# Side-chain edits at the interface of a nanobody and a bacterial protein

The target was a bacterial Regulator of ribonuclease activity B domain-containing protein.

Target sequence: MSEIPGKNISINQLEEMFSNIRENTDWNISGNMLWGYFFTHNEPTKLEEAKEALISKGYTFVDIYLSDKEEPNEPDMFWLHVERIETHSPKTLDARNDELYIFAHEFGLDSYDGMDIGPVAK

Starting nanobody, numbered sequentially along its chain: QVQLVESGGGLVQPGGSLRLSCAASGFELSSYYINWVRQPPGKGLEWVSGISMKKGEETYADSVEGRFTIIRDNDKKMVYLQMTSLKTEDTAVYYCARYSFSSLGTMQFHEGQGTQVTVSS

The predicted pose of the binder on its target:
């Protein structure tokens, strides 16, 4: 029985994401791409610690920032954004997501919150 | 609510210039890869240019490199596409877009109605 804490992004959703990118761009989505990965927490100190651990695992730090609030009384939510140049299929991205869900849980973060993609700069 | 709204299209002659605008709201603009894509008449979408998160590294399709410049203004929450040396082949509806996936939404491909660019004598 495999339990991935906090996981809510399924392989079927990743397959749909890849299909939509293929329909909307002429990228070689199966090649090297710039992948962004996002984590959340209710205060920034834990994210600073997670940042250092991710850097040691080969990720590049992008930013830690406070989320905009739609209502003034919403709790603070901080984001950690890291990135990596890598190659994915839906299956390998699902495995990467599993690793990051586990990382967030073990580090005591509120969540691993998903990913972003763009071409690698020439 | 995440929104990307394009404007600034129009009719120009070959060799002319035009600047497209993309107004972003509902998200931190500098934290996402932002793209321009276009749809020429009777064809599918093709990617034109993108700008990476915080670093602001610019990428361009071969067909527009040297002629188009993508610009991000985080304070005004705007992304621009400065187009020069326009060709008839650049005629298309232009869209700005994000391709991301988060717990707040399953697929964050956000396009407005687009903005029409017509390059014609």
């Amino acid at each position: 029985m495999s339990e991935i804490p906090g996981k809510n992004i399924s392989i079927n959703q990743l397959e749909e994401m890849f299909s939509n990118i293929r329909e909307n761009t002429d990228w070689n989505i199966s090649g090297n791409m710039l992948w962004g990965y996002f984590f959340t927490h209710n205060e920034p100190t834990k994210l600073e610690e997670a940042k250092e651990a991710l850097i040691s695992k080969g990720y590049t730090f992008v930013d830690i920032y406070l989320s905009d609030k739609e209502e003034p009384n919403e709790p603070d939510m901080f984001w950690l954004h890291v990135e990596r140049i890598e190659t994915h299929s839906p299956k390998t991205l699902d495995a990467r997501n599993d690793e990051l869900y586990i990382f967030a849980h073990e580090f005591g973060l509120d969540s691993y919150d998903g990913m972003d993609i763009g071409p690698v700069a020439k | 609510q995440v929104q990307l709204v394009e404007s600034g299209g129009g009719l120009v002659q070959p060799g002319g210039s035009l600047r497209l605008s993309c107004a972003a709201s509902g998200f931190e603009l500098s934290s996402y890869y932002i793209n321009w894509v276009r749809q020429p008449p009777g064809k599918g979408l093709e990617w034109v240019s993108g700008i990476s998160m915080k670093k602001g590294e610019e990428t361009y399709a071969d067909s527009v490199e040297g002629r188009f410049t993508i610009i991000r203004d985080n304070d005004k929450k705007m992304v621009y596409l400065q187009m020069t040396s326009l060709k008839t082949e650049d005629t298309a509806v232009y869209y700005c877009a994000r391709y991301s996936f988060s717990s707040l939404g399953t697929m964050q491909f956000h396009e407005g109605q687009g903005t029409q660019v017509t390059v014609s004598s």

All structures and outcomes were computed predictions, and none was confirmed by experiment.

## The binding loops and the target's strands

The first candidate combined the binder edits N35→Q, M53→L and F101→V. N35 had rested on target W27, and M53, in CDR2, on target L34 and H81. F101, in CDR3, had contacted target I9, Q13, M17 and M115, pairing with the last through a backbone hydrogen bond. The candidate ranked far lower than the starting design, which remained the current lead. It could not be placed reliably on the target, and no single edit could be blamed.

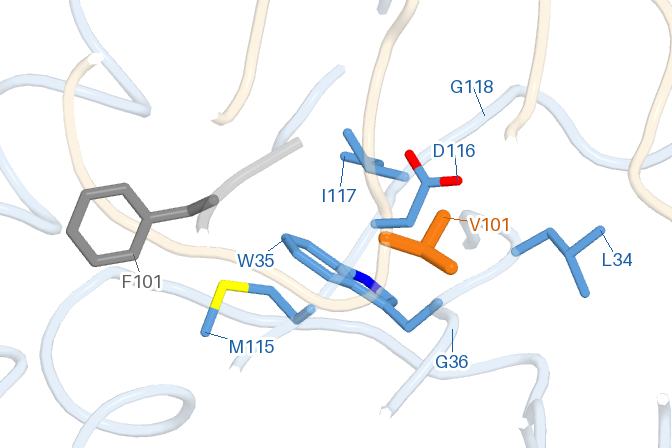
Binder F101→V, laid onto the earlier pose near target M115, D116 and I117, with the old side chain gray, the new one orange and target residues blue. Only one of the repeated predictions is pictured each time, with dashes for its possible hydrogen bonds; the description keeps to bonds found in a majority of the models.

The binder next received S31→A, S103→N and Q108→L. S31 had lain against target Y65, S103 had hydrogen-bonded to target D113, and Q108 had lacked a steady partner. Predicted affinity increased, and this candidate became the current lead. A31 kept its contact and L108 found none, while N103 hydrogen-bonded to target Y101, D113 and the backbone of Y112. The longer reach of its amide may have helped, although that edit was not isolated and neighboring contacts also shifted.

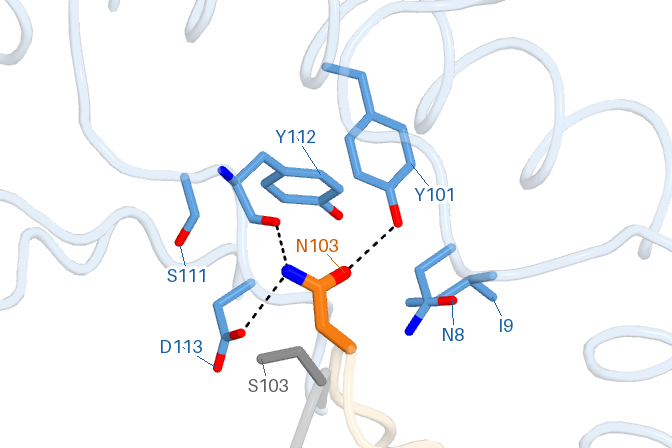
Binder S103→N beside target Y101, Y112 and D113.

The edit E57→S shortened a CDR2 glutamate that had leaned on target A121. By the score, this candidate was far inferior to the current lead. No dependable pose emerged. Serine may have been too short to reach the target's C-terminal loop, but that contact alone hardly explained so large a loss.

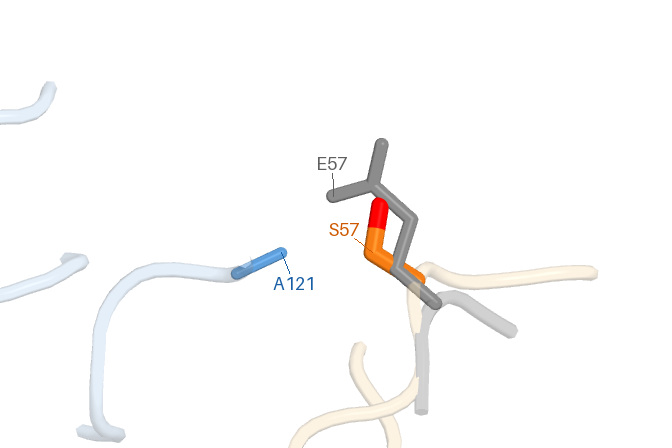
Binder E57→S beside target A121.

In CDR3, Y99→E replaced a tyrosine that had nestled among target I21, N24, T25 and W27 while its backbone bonded to that of target I117. Predicted affinity decreased sharply, and the binder's placement became uncertain. This partly hydrophobic patch probably suited an aromatic ring better than a carboxylate, which is costly to remove from water.

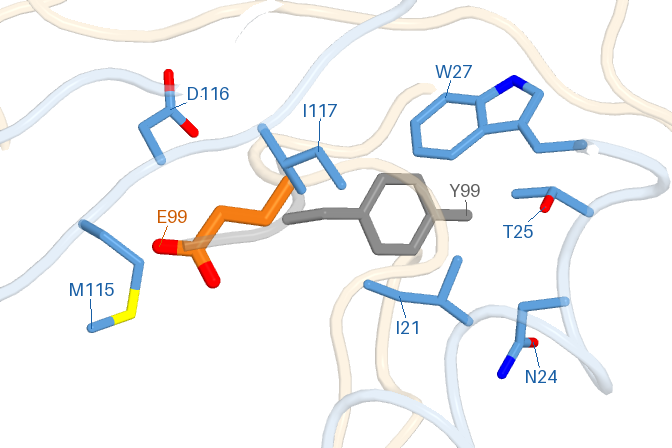
Binder Y99→E, laid onto the earlier pose among target I21, N24, T25 and W27.

Another candidate joined Y33→K, K54→R and N103→Y. Binder Y33 had covered target L34 and I117 through P119, with hydrogen bonds to D116 and P119. Binder K54 had touched target V62 and formed a salt bridge with D63, and binder N103 had bonded to target Y101, Y112 and D113. The candidate ranked lower and adopted a different pose. K33 had no steady partner, R54 paired with target D26, and Y103 lay against target I9, G114 and M115. Disturbing three attachment points together probably made the original arrangement less favorable.

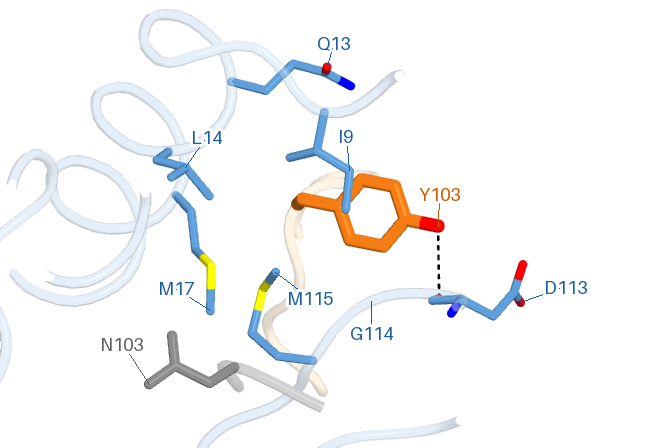
Binder N103→Y near target I9, G114 and M115, with the old binder laid onto the new pose.

## The acidic rim and the surface around target W27 and A121

The CDR1 edit E28→K reversed the charge of a residue that had rested on target Y65, close to the similarly charged target D68. The result was far inferior by the score. K28 kept the Y65 contact and gained a salt bridge with target D63, while binder W47 lost a backbone hydrogen bond to target D26. These contacts did not readily explain the decline.

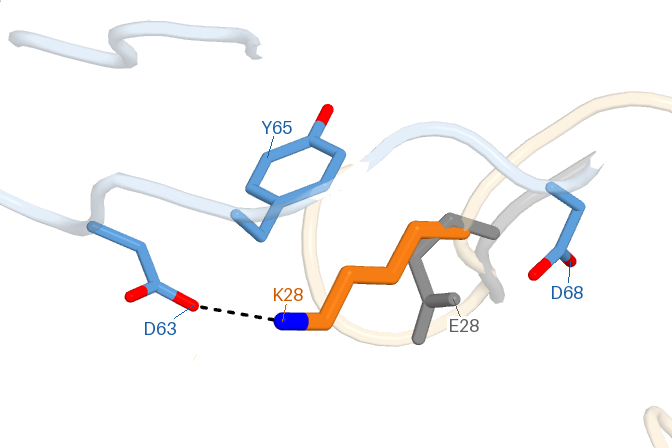
Binder E28→K with target D63, Y65 and D68.

The edit E58→R reversed another binder charge, at a glutamate that had only grazed target A121. Predicted affinity was essentially unchanged, and the edit was not kept. R58 made no lasting contact, suggesting that this position faced mostly solvent.

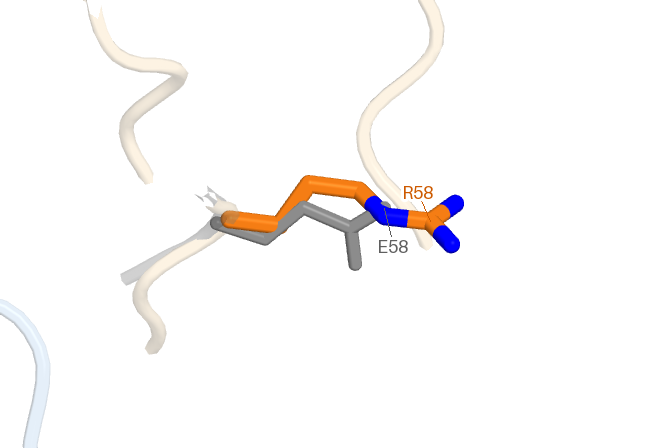
Binder E58→R, with no target residue near enough to be drawn.

With Y99→R, a positive charge replaced the binder ring that had contacted target I21, N24, T25 and W27. The candidate ranked far lower and had no reliable pose. Since both charges had now fared badly, the loss of aromatic packing seemed the likeliest shared cause.

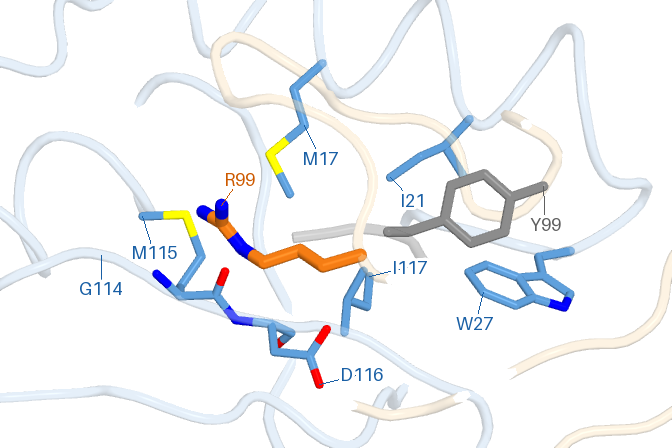
Binder Y99→R, laid onto the earlier pose near target M17, I21, W27 and I117.

The edit T59→I altered a binder threonine that had sat against target P119 and A121. A large decrease in predicted affinity followed, with no well-defined complex. Isoleucine retains threonine's branching but adds bulk and removes the hydroxyl, and either difference might have mattered.

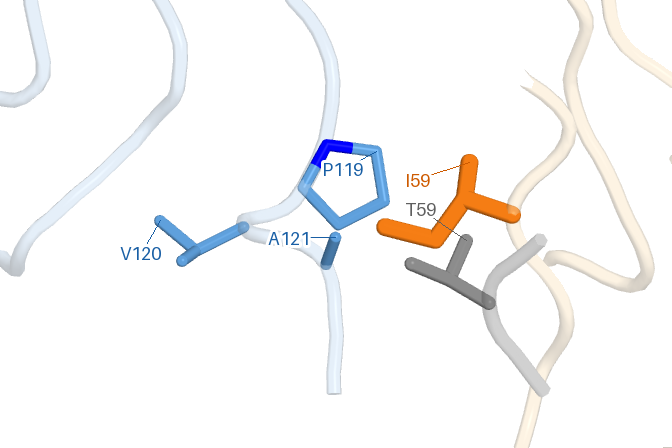
Binder T59→I beside target P119, V120 and A121.

The binder edits M53→R, K54→E and F109→L were made together. M53 had contacted target H81 and D116, K54 had engaged target V62 and D63, and F109 had touched target N24. This candidate was far inferior by the score, and its position on the target was unresolved. Crowding by arginine and repulsion between glutamate and target D63 were both plausible, but the effects could not be separated.

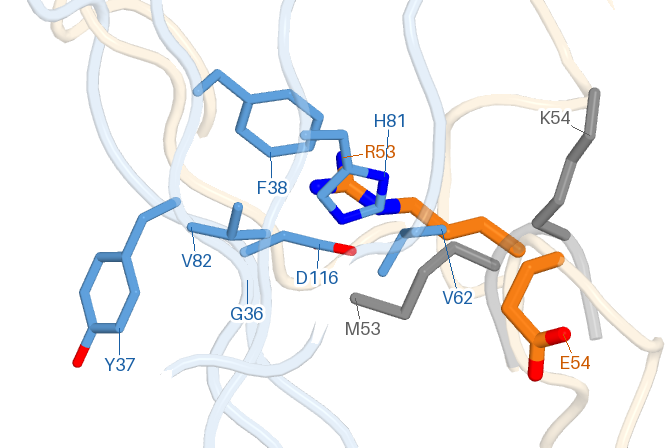
Binder M53→R and K54→E, laid onto the earlier pose near target F38, V62, H81 and D116.

## The patches around target M17 and H81

The edit F101→L removed the binder ring that had met target I9, Q13 and M17, at a position whose backbone bonded to target M115. The candidate ranked higher and became the current lead. L101 preserved these interactions and also packed against M115 in this comparison. Leucine perhaps fitted the largely aliphatic patch more easily than a flat, rigid ring.

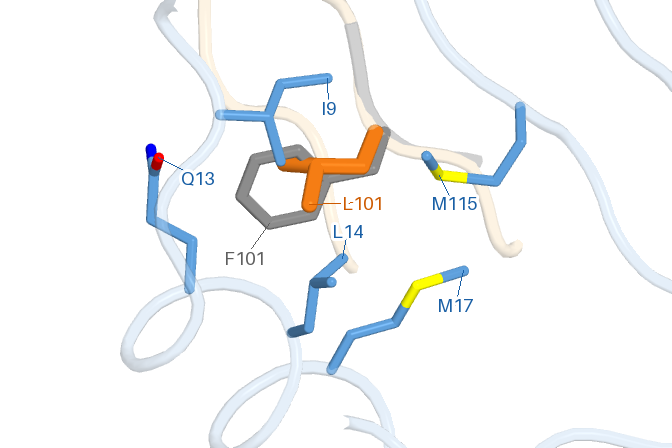
Binder F101→L among target I9, Q13, M17 and M115.

In CDR2, M53→A trimmed a methionine that had pressed against target L34, H81 and D116. Predicted affinity increased greatly, and the edit was carried forward. A53 only brushed target V62, H81 and E83. Because the gain came with less contact, methionine had probably crowded the target's strands or been costly to hold in place.

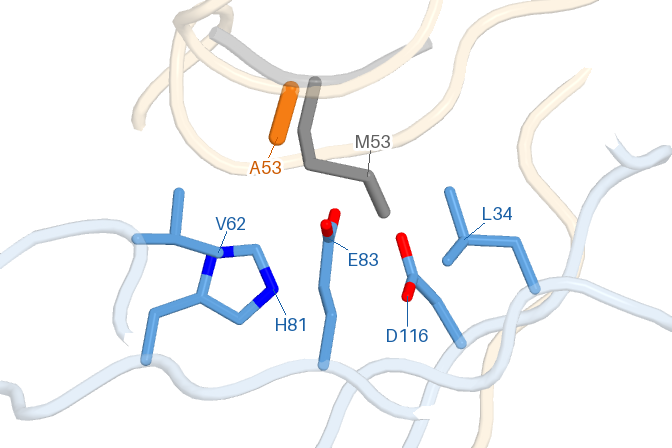
Binder M53→A with target L34, V62, H81, E83 and D116.

The adjacent edit K54→G removed the binder side chain that had lain on target V62 and paired with target D63. The candidate ranked about level with the current lead, which was retained. Glycine lost the salt bridge and scarcely reached V62. The ion pair apparently contributed little net benefit, as is common where water competes for the charges.

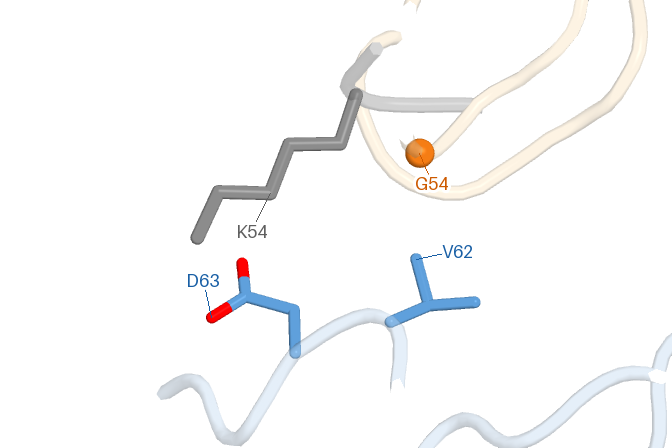
Binder K54→G beside target V62 and D63.

Within CDR3, S100→L, L101→V and T106→I were combined. S100 had touched target D116, L101 had engaged target I9, Q13, M17 and the M115 backbone, and T106 had made no steady contact. The candidate was comparable by the score and was not adopted. L100 stayed on D116, V101 kept the backbone bond and much of the packing, and I106 remained free. The interface thus seemed largely preserved.

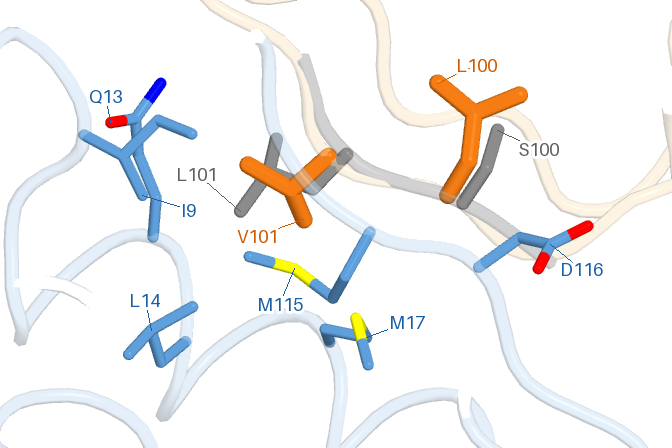
Binder S100→L and L101→V near target I9, M17, M115 and D116.

The binder edit L101→V was then made alone, shortening the leucine that had faced target I9, Q13 and M17. Predicted affinity held about steady, so leucine stayed. Valine reached the same residues, packed against target M115 and kept the backbone bond, suggesting that either aliphatic side chain sufficed. This shifted suspicion for the first candidate's loss toward N35→Q or M53→L, although the surrounding sequence had since changed.

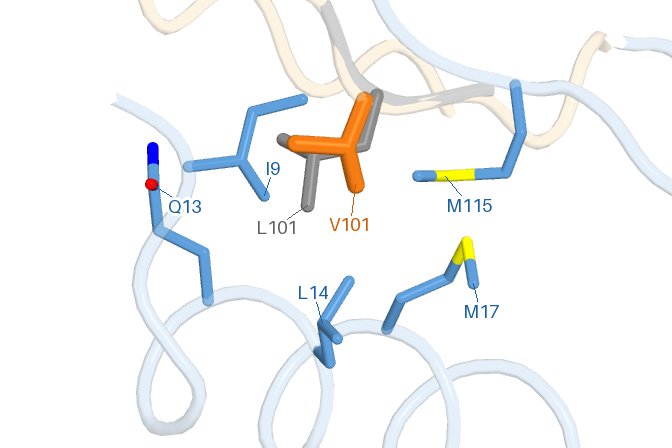
Binder L101→V among target I9, Q13, M17 and M115.

On its own, S100→L enlarged the binder serine that had rested against target D116. The ranking hardly moved, and serine was retained. L100 still contacted D116, while binder L101 gained target L14 and binder Y32 lost D116. These small exchanges may have offset one another.

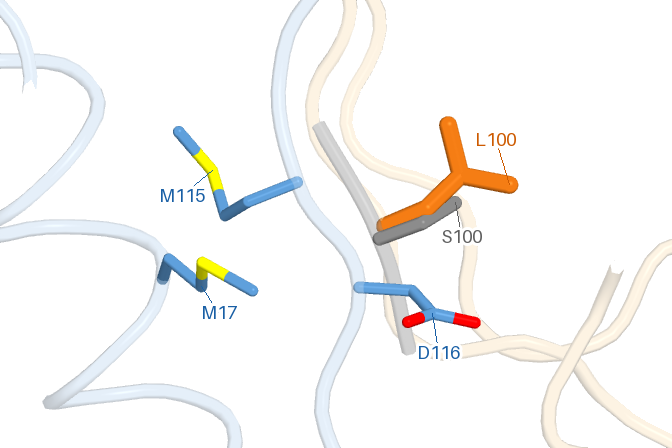
Binder S100→L beside target M17, M115 and D116.

## The CDR1 tyrosines and the strand around target D116

A further candidate carried Y32→I, N35→F and N103→L. Binder Y32 had contacted target F38 and D116, N35 had touched target W27, and N103 had hydrogen-bonded to target N8, Y101 and D113. It ranked far lower than the current lead. I32 lost F38 and only skimmed D116, F35 stayed on W27, and L103 kept backbone bonds to D113 but lost the bond to Y101. Binder Y33 and E57 also lost contacts. Reduced aromatic packing and the missing amide could both have contributed, though no edit was isolated.

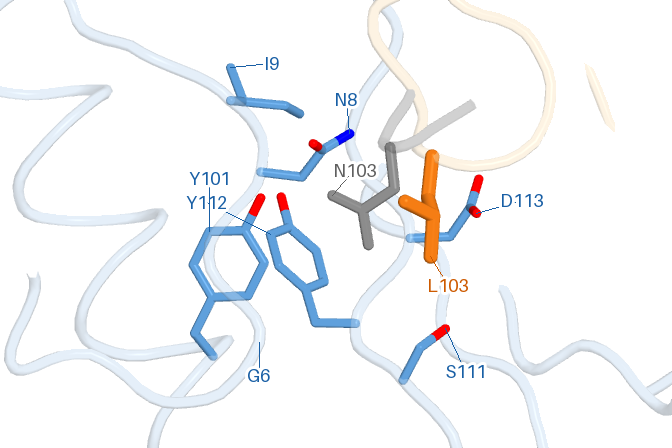
Binder N103→L near target N8, Y101 and D113.

The edit Y33→W enlarged the binder ring that had covered target L34, I117, G118 and P119 and bonded to the P119 backbone. Predicted affinity decreased steeply. Tryptophan kept that packing and a backbone bond to target D116, but the P119 hydrogen bond disappeared, as did one between binder A31 and target H81. The site probably depended on tyrosine's hydroxyl, its smaller ring, or both.

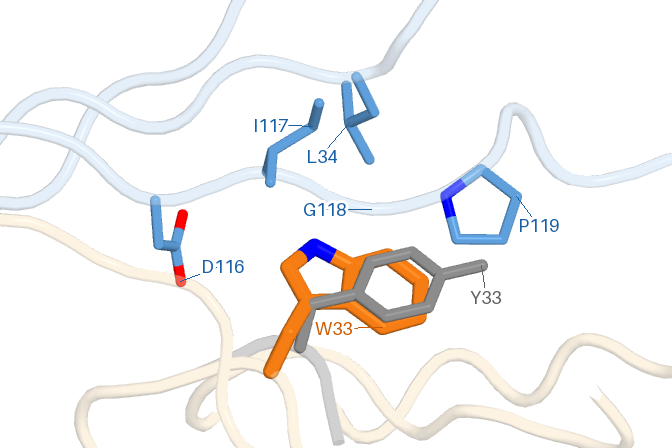
Binder Y33→W with target L34 and D116 through P119.

## The interface as a whole

The best design carried S31→A, M53→A, F101→L, S103→N and Q108→L. It ranked far higher than the starting nanobody, and its interface was predicted with confidence.

Final sequence: QVQLVESGGGLVQPGGSLRLSCAASGFELSAYYINWVRQPPGKGLEWVSGISAKKGEETYADSVEGRFTIIRDNDKKMVYLQMTSLKTEDTAVYYCARYSLSNLGTMLFHEGQGTQVTVSS

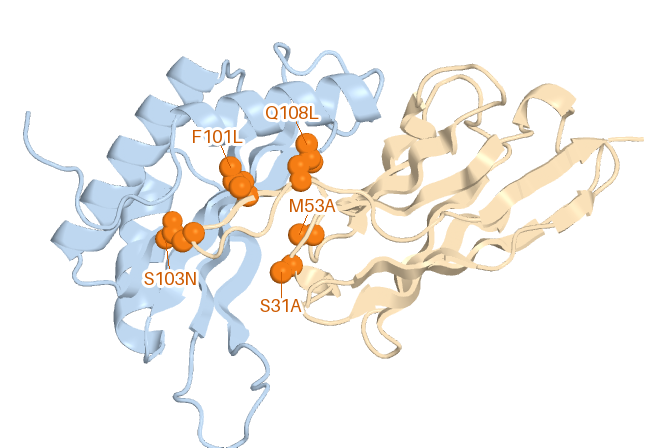
The whole final complex, with the target pale blue, the binder pale orange and the side chains that differ from the start as orange spheres.

The predictions favored a binder that followed the target strand from D113 to G118 with backbone hydrogen bonds and set well-matched side chains around it. Two binder tyrosines appeared to carry the interface, Y33 against target P119 and Y99 against target I21 and W27. Binder position 101 favored leucine or valine beside target I9 and M17, and position 53 favored the small alanine over methionine near target H81. Asparagine at binder position 103 seemed suited to the polar site at target Y101 and D113, although that evidence came only from combined edits.

The binder edits K54→G, E58→R and S100→L were tolerated without benefit. The predictions argued against a charged residue at binder position 99, tryptophan at 33, lysine at 28, serine at 57 and isoleucine at 59. They favored keeping binder E28, E57 and T59, whose modest contacts gave little warning of how much those edits would cost.